Nanobody mutations against a SnoaL-like polyketide cyclase

Methionine is the signature residue of this site on a SnoaL-like polyketide cyclase from Chitinophaga, appearing three times across two loops beside a stretch of helix. Every structure and outcome here is computed, and none has been measured.

Target, possibly one domain of the protein: MNKEIVKRFNEAFLEKGDLQAFDEIISPDFINHTAMPGISKGKDGILQLYRDVIQPALPDLRIEIYDMIAEGDTVVTRKAIIGTLHAPFMGMPGNGQQVIIPTIDIVKLKDGKYMEHWAERHIQQASI

Starting nanobody: EVQLVESGGGLVQAGGSLRLSCVASGIDYPSFLMAWYRQPPGNERDWVATIIGSIISYADSVKGRFTVSRDNAKNTLYLQMNSLEPEDTATYYCWDYDLDIWGQGTLVTVSS

Modelled complex:
Amino acid sequence: MNKEIVKRFNEAFLEKGDLQAFDEIISPDFINHTAMPGISKGKDGILQLYRDVIQPALPDLRIEIYDMIAEGDTVVTRKAIIGTLHAPFMGMPGNGQQVIIPTIDIVKLKDGKYMEHWAERHIQQASI
Amino acid sequence: EVQLVESGGGLVQAGGSLRLSCVASGIDYPSFLMAWYRQPPGNERDWVATIIGSIISYADSVKGRFTVSRDNAKNTLYLQMNSLEPEDTATYYCWDYDLDIWGQGTLVTVSS
């Protein structure tokens, strides 16, 4: 149930840009607690970041889900964002290289909709 | 190594304008997320504006008066400050989010 909703967000919206899935899953009262400085914590902030920053930087973005743990209304997902980076993103230069960005996010749902979100990402600078 | 150096601060009358620059060195590519912060005398550092790719956001206290821009060829971030008020008096810092590095700051004093 809640795991299926989180799976759909990753597969339909993040990977494929399905705006109908986004609108159905994200509550109008949604709060992203780990929004970047200067980005709205609400639903519009996620959409803006996706369309204007993420999609242009990672047009072939894929999500690989490793673990999903659900307890009550909370789902924790351990995953990776994978793709070819075409623009500067999260401390990486974006020279057309393949990237793998390990991510853990936490979502609280109500009535099958995203209400609250936290995420942490592990970004490792290239070592030479 | 990466360094950020702010410049363009000074003394200006209320209603006046200043343009701050933040020059980045040691970087071969445009930074992902940069921000301007300011620290009024005797106060904590306050967020002013952020640029992420094509997204530019401003604190409510500066909207319509301050404009952020970037020149990637010069690795330079700008803050155009118009209609300055005495409350804008502060040391202004630029900040690179991903590298967590700050410039040395540039002092802006707005006299009434």

Numbering is sequential along each chain. Mutations are always in the nanobody, and each trial is compared with the parent, the best design so far.

Trial 1. The starting design has no reliable pose, so its contacts are unknown. What does Tyr29→Lys in CDR1 do?

Result: Predicted binding is reduced. There is still no dependable pose to explain why.

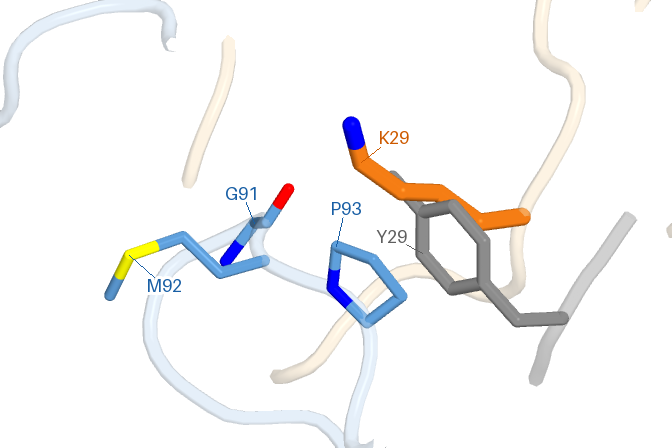
Tyr29→Lys near target Gly91, Met92 and Pro93, with the old side chain gray, the new one orange and the target blue. Each close-up shows one of several predicted models, with close polar atoms joined by dashes; the text follows the consensus of the predictions, so the two can differ.

Trial 2. How does Leu99→Tyr in CDR3 fare on the same parent?

Result: The modelled interface deteriorates. Neither version docks convincingly, leaving the cause unclear.

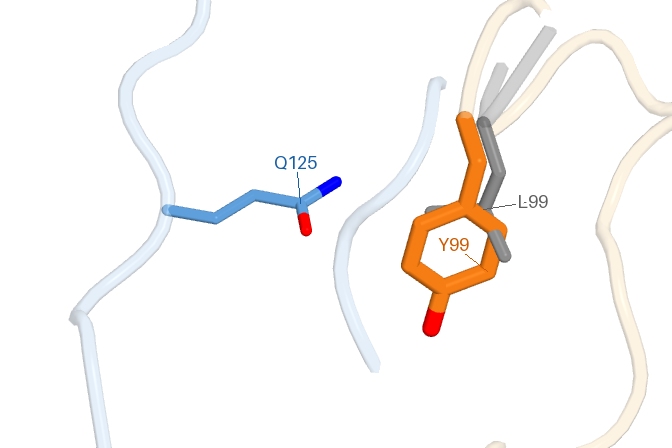
Leu99→Tyr near target Gln125.

Trial 3. What follows from Ile52→Leu/Asp98→Leu, in CDR2 and CDR3?

Result: Predicted binding is improved, and this becomes the parent. A pose emerges with Leu52 against target Val53 and Leu98 against target Met90. Both partners are hydrophobic, which plausibly suits leucine, but the mutations cannot be credited separately.

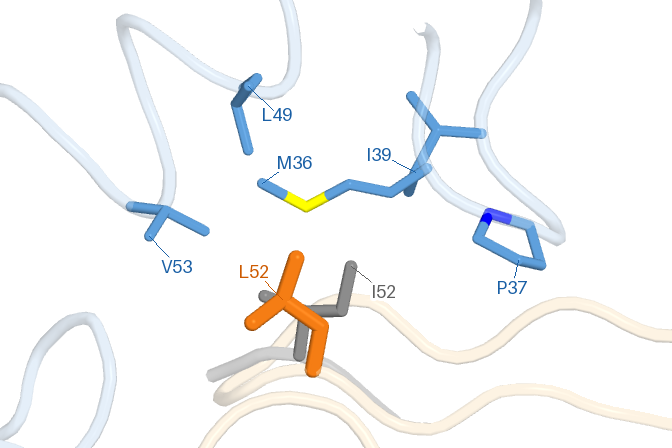
Ile52→Leu among target Met36, Pro37, Ile39, Leu49 and Val53.

Trial 4. Thr50 in CDR2 rests on target Pro37 and hydrogen-bonds to its backbone. What about Thr50→Phe?

Result: The modelled interface deteriorates sharply, and no reliable pose remains. Phenylalanine lacks the hydroxyl for that bond and may crowd the loop.

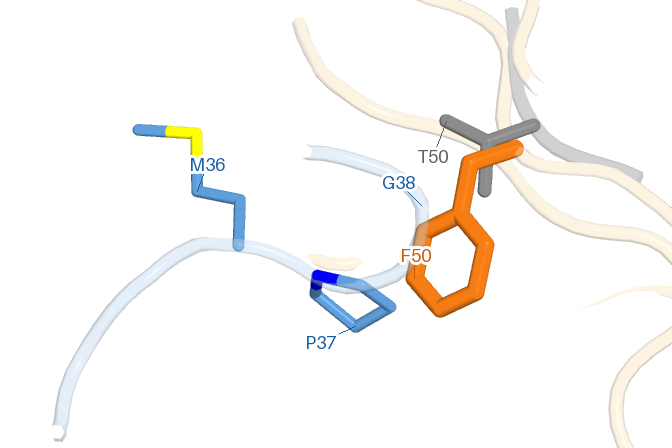
Thr50→Phe laid onto the parent's pose, beside target Met36, Pro37 and Gly38.

Trial 5. In CDR3, Tyr97 contacts target Met36 and Pro37, while Leu98 meets target Met90. What does Tyr97→Leu/Leu98→Ser do?

Result: The pair is predicted to destabilize the complex greatly. Docking becomes uncertain, perhaps because an aromatic ring and a hydrophobic contact are given up together.

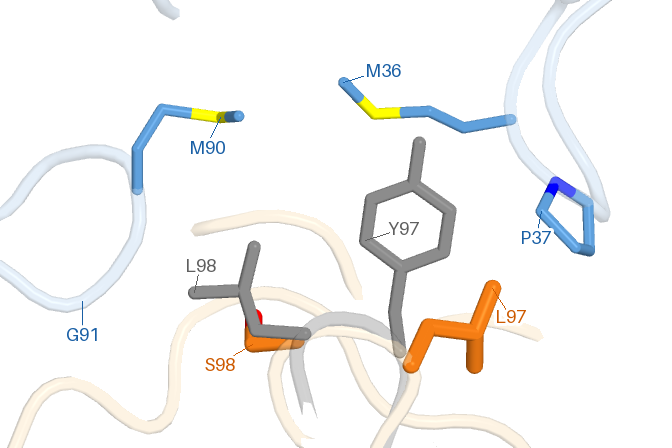
Tyr97→Leu/Leu98→Ser laid onto the parent's pose, near target Met36, Pro37 and Met90.

Trial 6. Tyr29 grazes target Gly91, and Leu52 lies against target Val53. How does Tyr29→Trp/Leu52→Met fare?

Result: Predicted binding is much reduced, with no settled pose. The larger ring or the more flexible methionine could be responsible.

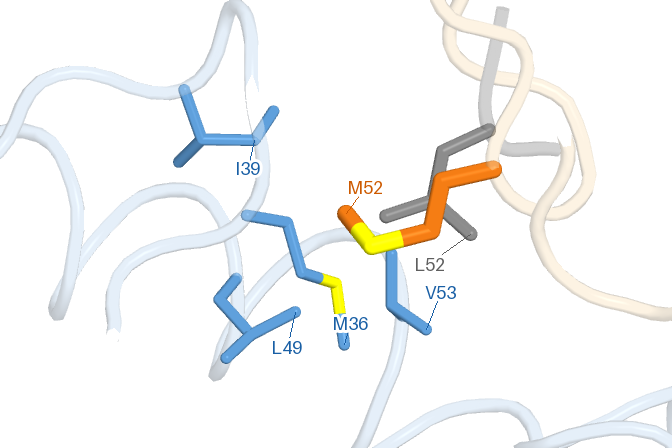
Leu52→Met among target Met36, Ile39, Leu49 and Val53.

Trial 7. Ser57 in CDR2 hydrogen-bonds to the backbone of target Gly38. What happens with Ser57→His?

Result: The modelled interface deteriorates severely and loses its defined pose. Histidine can hydrogen-bond too, but its ring probably cannot fit where the small hydroxyl does.

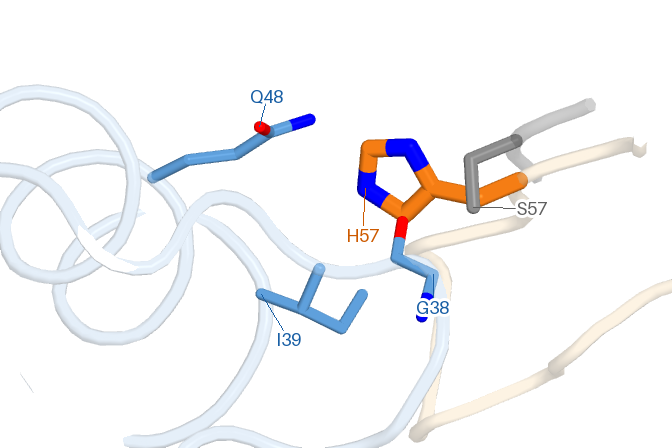
Ser57→His near target Gly38, Ile39 and Gln48.

Trial 8. Leu98 sits against target Met90. What does its isomer do in Leu98→Ile?

Result: Predicted binding falls steeply, and the pose is no longer credible. Size and hydrophobicity are conserved, so shape may matter, though the contacts do not show how.

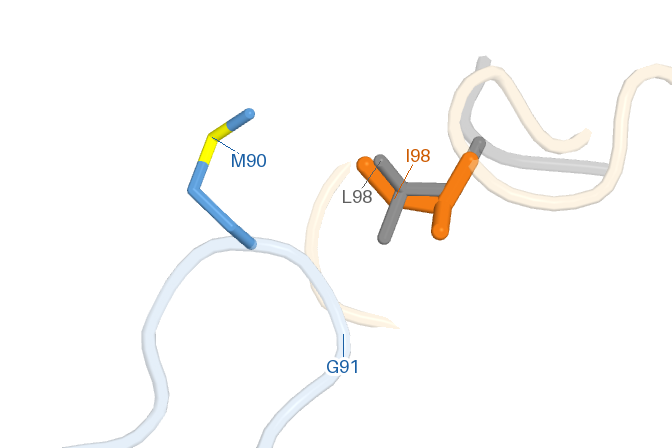
Leu98→Ile beside target Met90 and Gly91.

Trial 9. Tyr29 skims target Gly91, and Tyr97 covers target Met36 and Pro37. What comes of Tyr29→Phe/Tyr97→Arg?

Result: The modelled interface deteriorates badly, leaving no trustworthy pose. A charge against methionine and proline is the likelier cause, although it is not tested alone.

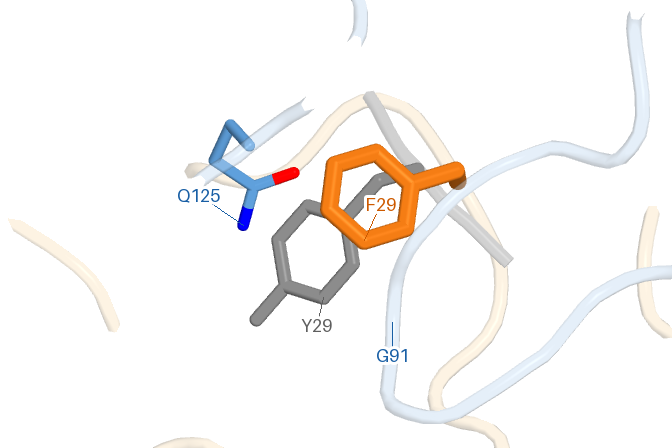
Tyr29→Phe with target Gly91 and Gln125.

Trial 10. Leu98 still contacts target Met90. How does Leu98→Val compare?

Result: The mutation is predicted to stabilize the complex and is carried forward. Val98 touches both Met90 and Gly91 of the target. A shorter side chain may nestle closer to this loop. Branching alone cannot explain it, since isoleucine also branches next to the backbone.

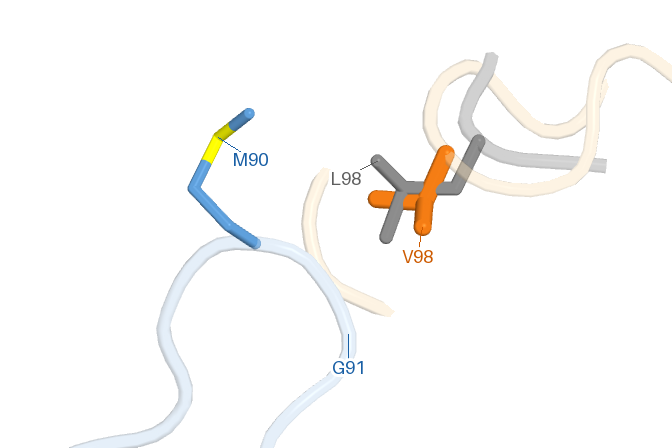
Leu98→Val beside target Met90 and Gly91.

Trial 11. Thr50 bonds to the backbone of target Pro37, and Val98 meets target Met90 and Gly91. What about Thr50→Asp/Val98→Trp?

Result: Predicted binding is greatly reduced, without a convincing pose. Charged aspartate cannot donate a hydrogen bond as threonine does, and tryptophan may be too bulky. Either could account for the loss.

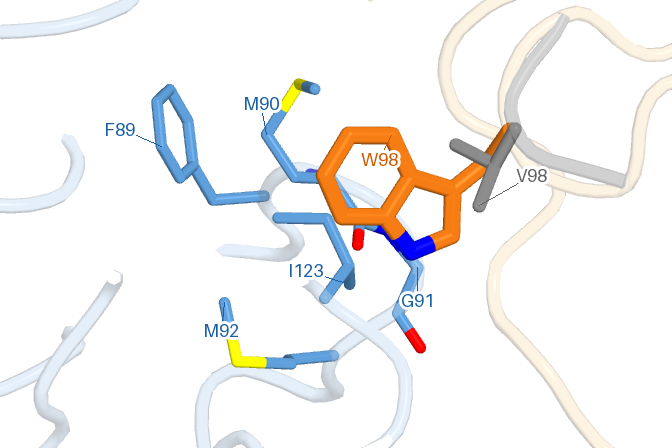
Val98→Trp laid onto the parent's pose, near target Phe89, Met90, Gly91 and Met92.

Trial 12. Leu33 in CDR1 touches target Met36, while Leu52 now reaches target Ile39 as well as Val53. What does Leu33→Phe/Leu52→Pro do?

Result: The modelled interface deteriorates drastically, and docking is unresolved. Proline may distort CDR2, or phenylalanine may overfill the space beside the target's methionine.

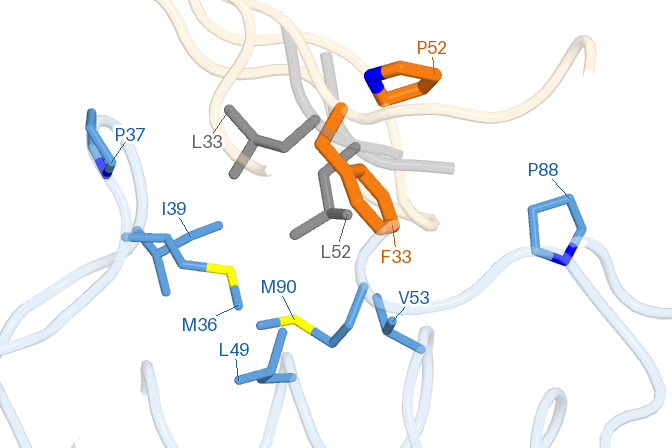
Leu33→Phe/Leu52→Pro laid onto the parent's pose, near target Met36, Ile39 and Val53.

Trial 13. Ser54 in CDR2 brushes target Asp52, and Val98 contacts target Met90 and Gly91. How does Ser54→Lys/Val98→Leu fare?

Result: Predicted binding is reduced. Lys54 forms no lasting contact despite the nearby acid, and Leu98 keeps only target Met90. Nanobody Ile55 gains target Leu49, while Leu52 loses target Ile39. Undoing trial 10 probably contributes to the decline.

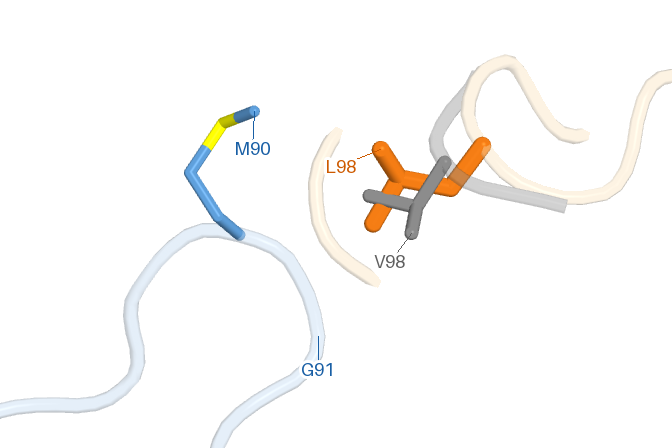
Val98→Leu beside target Met90 and Gly91.

Trial 14. Leu33 leans on target Met36, and Thr50 bonds to the backbone of target Pro37. What follows from Leu33→Arg/Thr50→Leu?

Result: The pair is predicted to destabilize the complex severely, and no clear pose survives. A charge in a hydrophobic patch and a missing hydroxyl are both plausible causes.

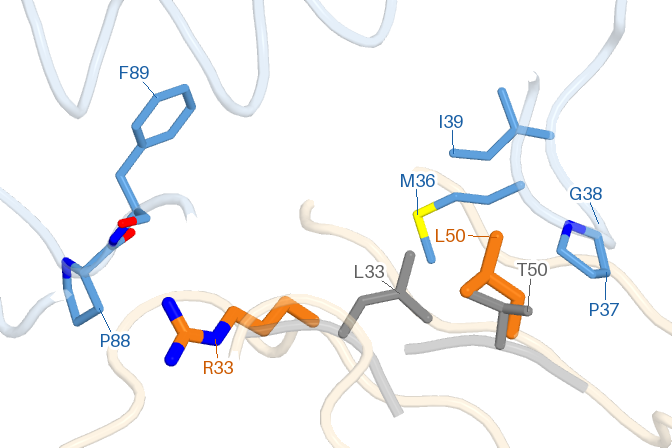
Leu33→Arg/Thr50→Leu near target Met36, Pro37, Gly38 and Phe89.

Trial 15. Ser31 in CDR1 has no persistent target contact. What does Ser31→Gln do?

Result: Predicted binding drops sharply, and the pose becomes unreliable. Contacts offer no explanation, though serine might help shape the loop.

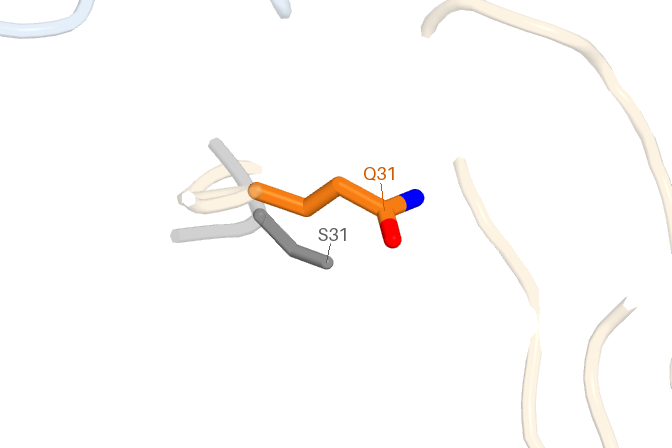
Ser31→Gln, with no target residue close enough to be drawn.

Trial 16. Phe32 in CDR1 sits among target Met36, Val53, Phe89 and Met90. What happens with Phe32→Trp?

Result: The modelled interface improves, making this the parent. Trp32 keeps those partners, adds target Pro88 and hydrogen-bonds to its backbone. The larger ring, with its NH donor, probably fills this hydrophobic space better. Elsewhere, Ser57 settles against target Gly38 and Leu52 lets go of target Ile39.

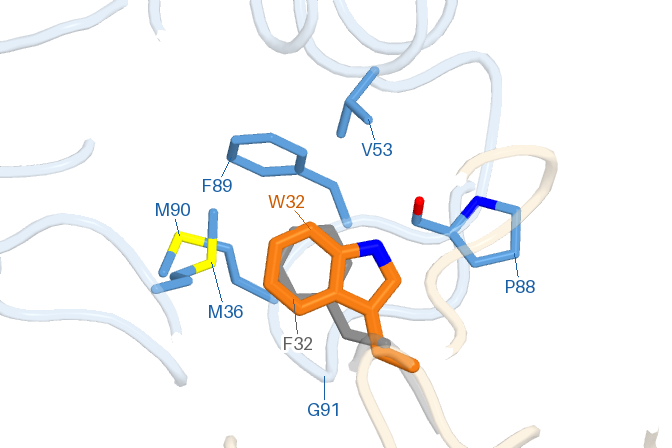
Phe32→Trp among target Met36, Val53, Pro88, Phe89 and Met90.

Trial 17. Neither Pro30 in CDR1 nor Gly53 in CDR2 touches the target consistently. How does Pro30→Val/Gly53→Ala fare?

Result: Predicted binding is improved, and both mutations are kept. Val30 lies against target Pro88, Gly91 and Pro93, while Ala53 just reaches target Asp52 and Val53. Tyr29 leaves target Gly91, and Trp32 no longer holds target Pro88. Valine's nonpolar fit against the prolines may explain the gain, but it is not isolated.

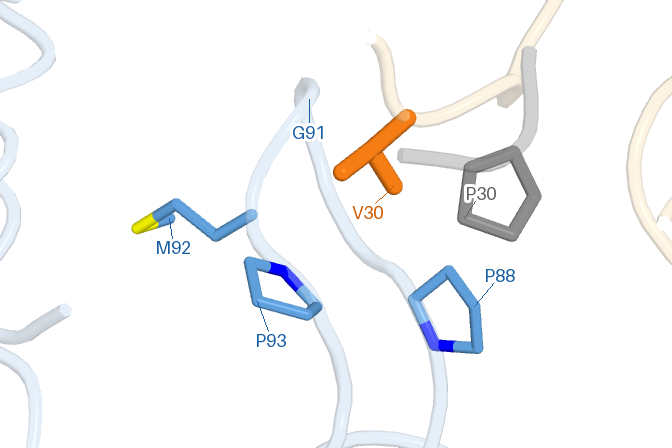
Pro30→Val near target Pro88, Gly91, Met92 and Pro93.

Trial 18. Ile55 in CDR2 contacts target Ile39, Gln48, Asp52 and Val53, and Tyr97 covers target Met36 and Pro37. What about Ile55→Leu/Tyr97→Arg?

Result: The modelled interface deteriorates markedly. Leu55 loses target Ile39, and Arg97 abandons both partners, only grazing target Ile123. Framework Trp47 picks up target Pro37. As in trial 9, the lost tyrosine is a likely but unproven cause.

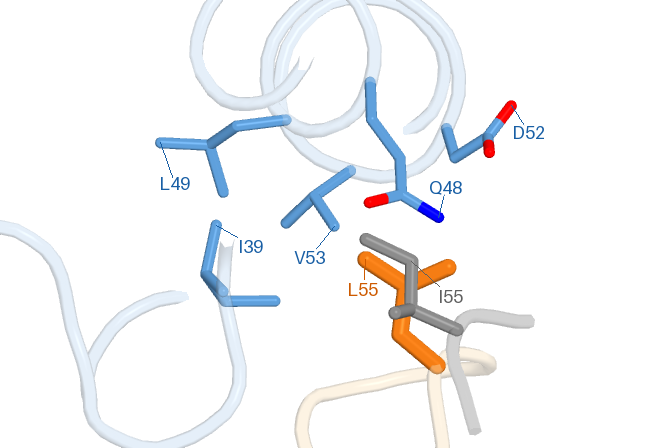
Ile55→Leu among target Ile39, Gln48, Leu49, Asp52 and Val53.

Trial 19. Trp32 contacts target Met36, Val53, Phe89 and Met90, and Leu52 meets target Val53. What does Trp32→Phe/Leu52→Ile do?

Result: Predicted binding is much reduced, and the pose shifts. Phe32 touches only target Pro88, while Ile52 moves to target Met36, Ile39 and Leu49. Despite new contacts from nanobody Leu33, Trp47 and Ala53, Val30 loses target Pro93 and Tyr97 loses target Pro37. The two reverted residues may together have anchored the earlier arrangement.

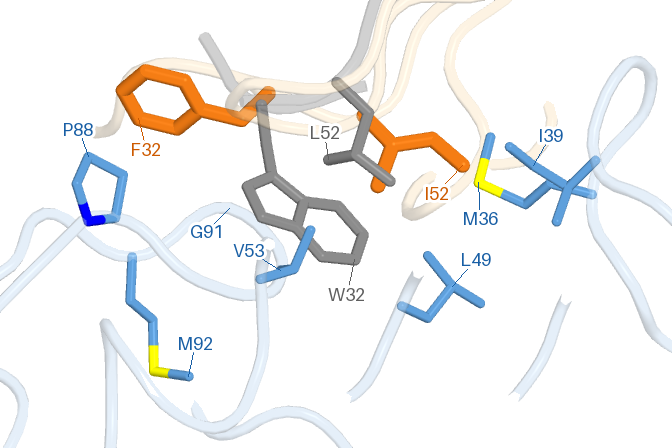
Trp32→Phe/Leu52→Ile near target Met36, Ile39, Leu49, Val53 and Pro88.

The best design comes from trial 17 and carries Pro30→Val/Phe32→Trp/Ile52→Leu/Gly53→Ala/Asp98→Val. It has a confidently modelled interface and far better predicted binding than the start.

Final nanobody: EVQLVESGGGLVQAGGSLRLSCVASGIDYVSWLMAWYRQPPGNERDWVATILASIISYADSVKGRFTVSRDNAKNTLYLQMNSLEPEDTATYYCWDYVLDIWGQGTLVTVSS

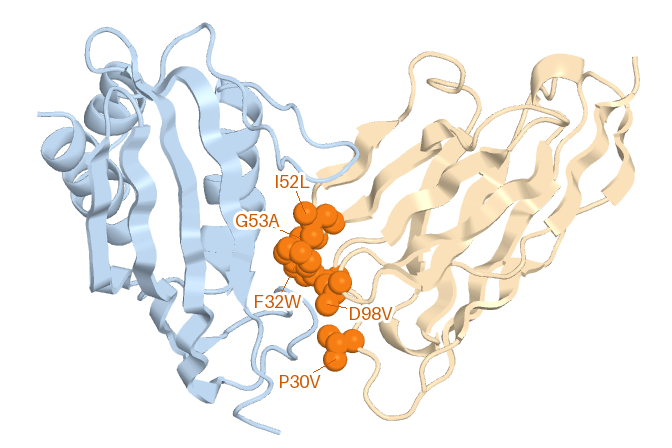
The final complex, with the target pale blue, the nanobody pale orange and side chains that differ from the start as orange spheres.

The predictions favor a closely fitted, largely hydrophobic surface. Nanobody Trp32 supplies a large aromatic ring that bridges both target loops and the helix. Compact valines at nanobody positions 30 and 98 suit the target's Pro88 to Pro93 loop, while Leu52 and Ile55 supply aliphatic contacts with the helix around target Val53.

At the other loop, the favored arrangement has nanobody Leu33 on target Met36, Tyr97 across Met36 and Pro37, and Trp95 and Trp47 against Pro37 and Gly38 respectively. The small hydroxyl side chains of nanobody Thr50 and Ser57 hydrogen-bond to that loop's backbone.

The predictions argue against bulk at nanobody positions 50 and 57, glutamine at 31 and isoleucine at 98. Charges at 33, 50 and 97 also look unfavorable, although they appear only in paired mutations.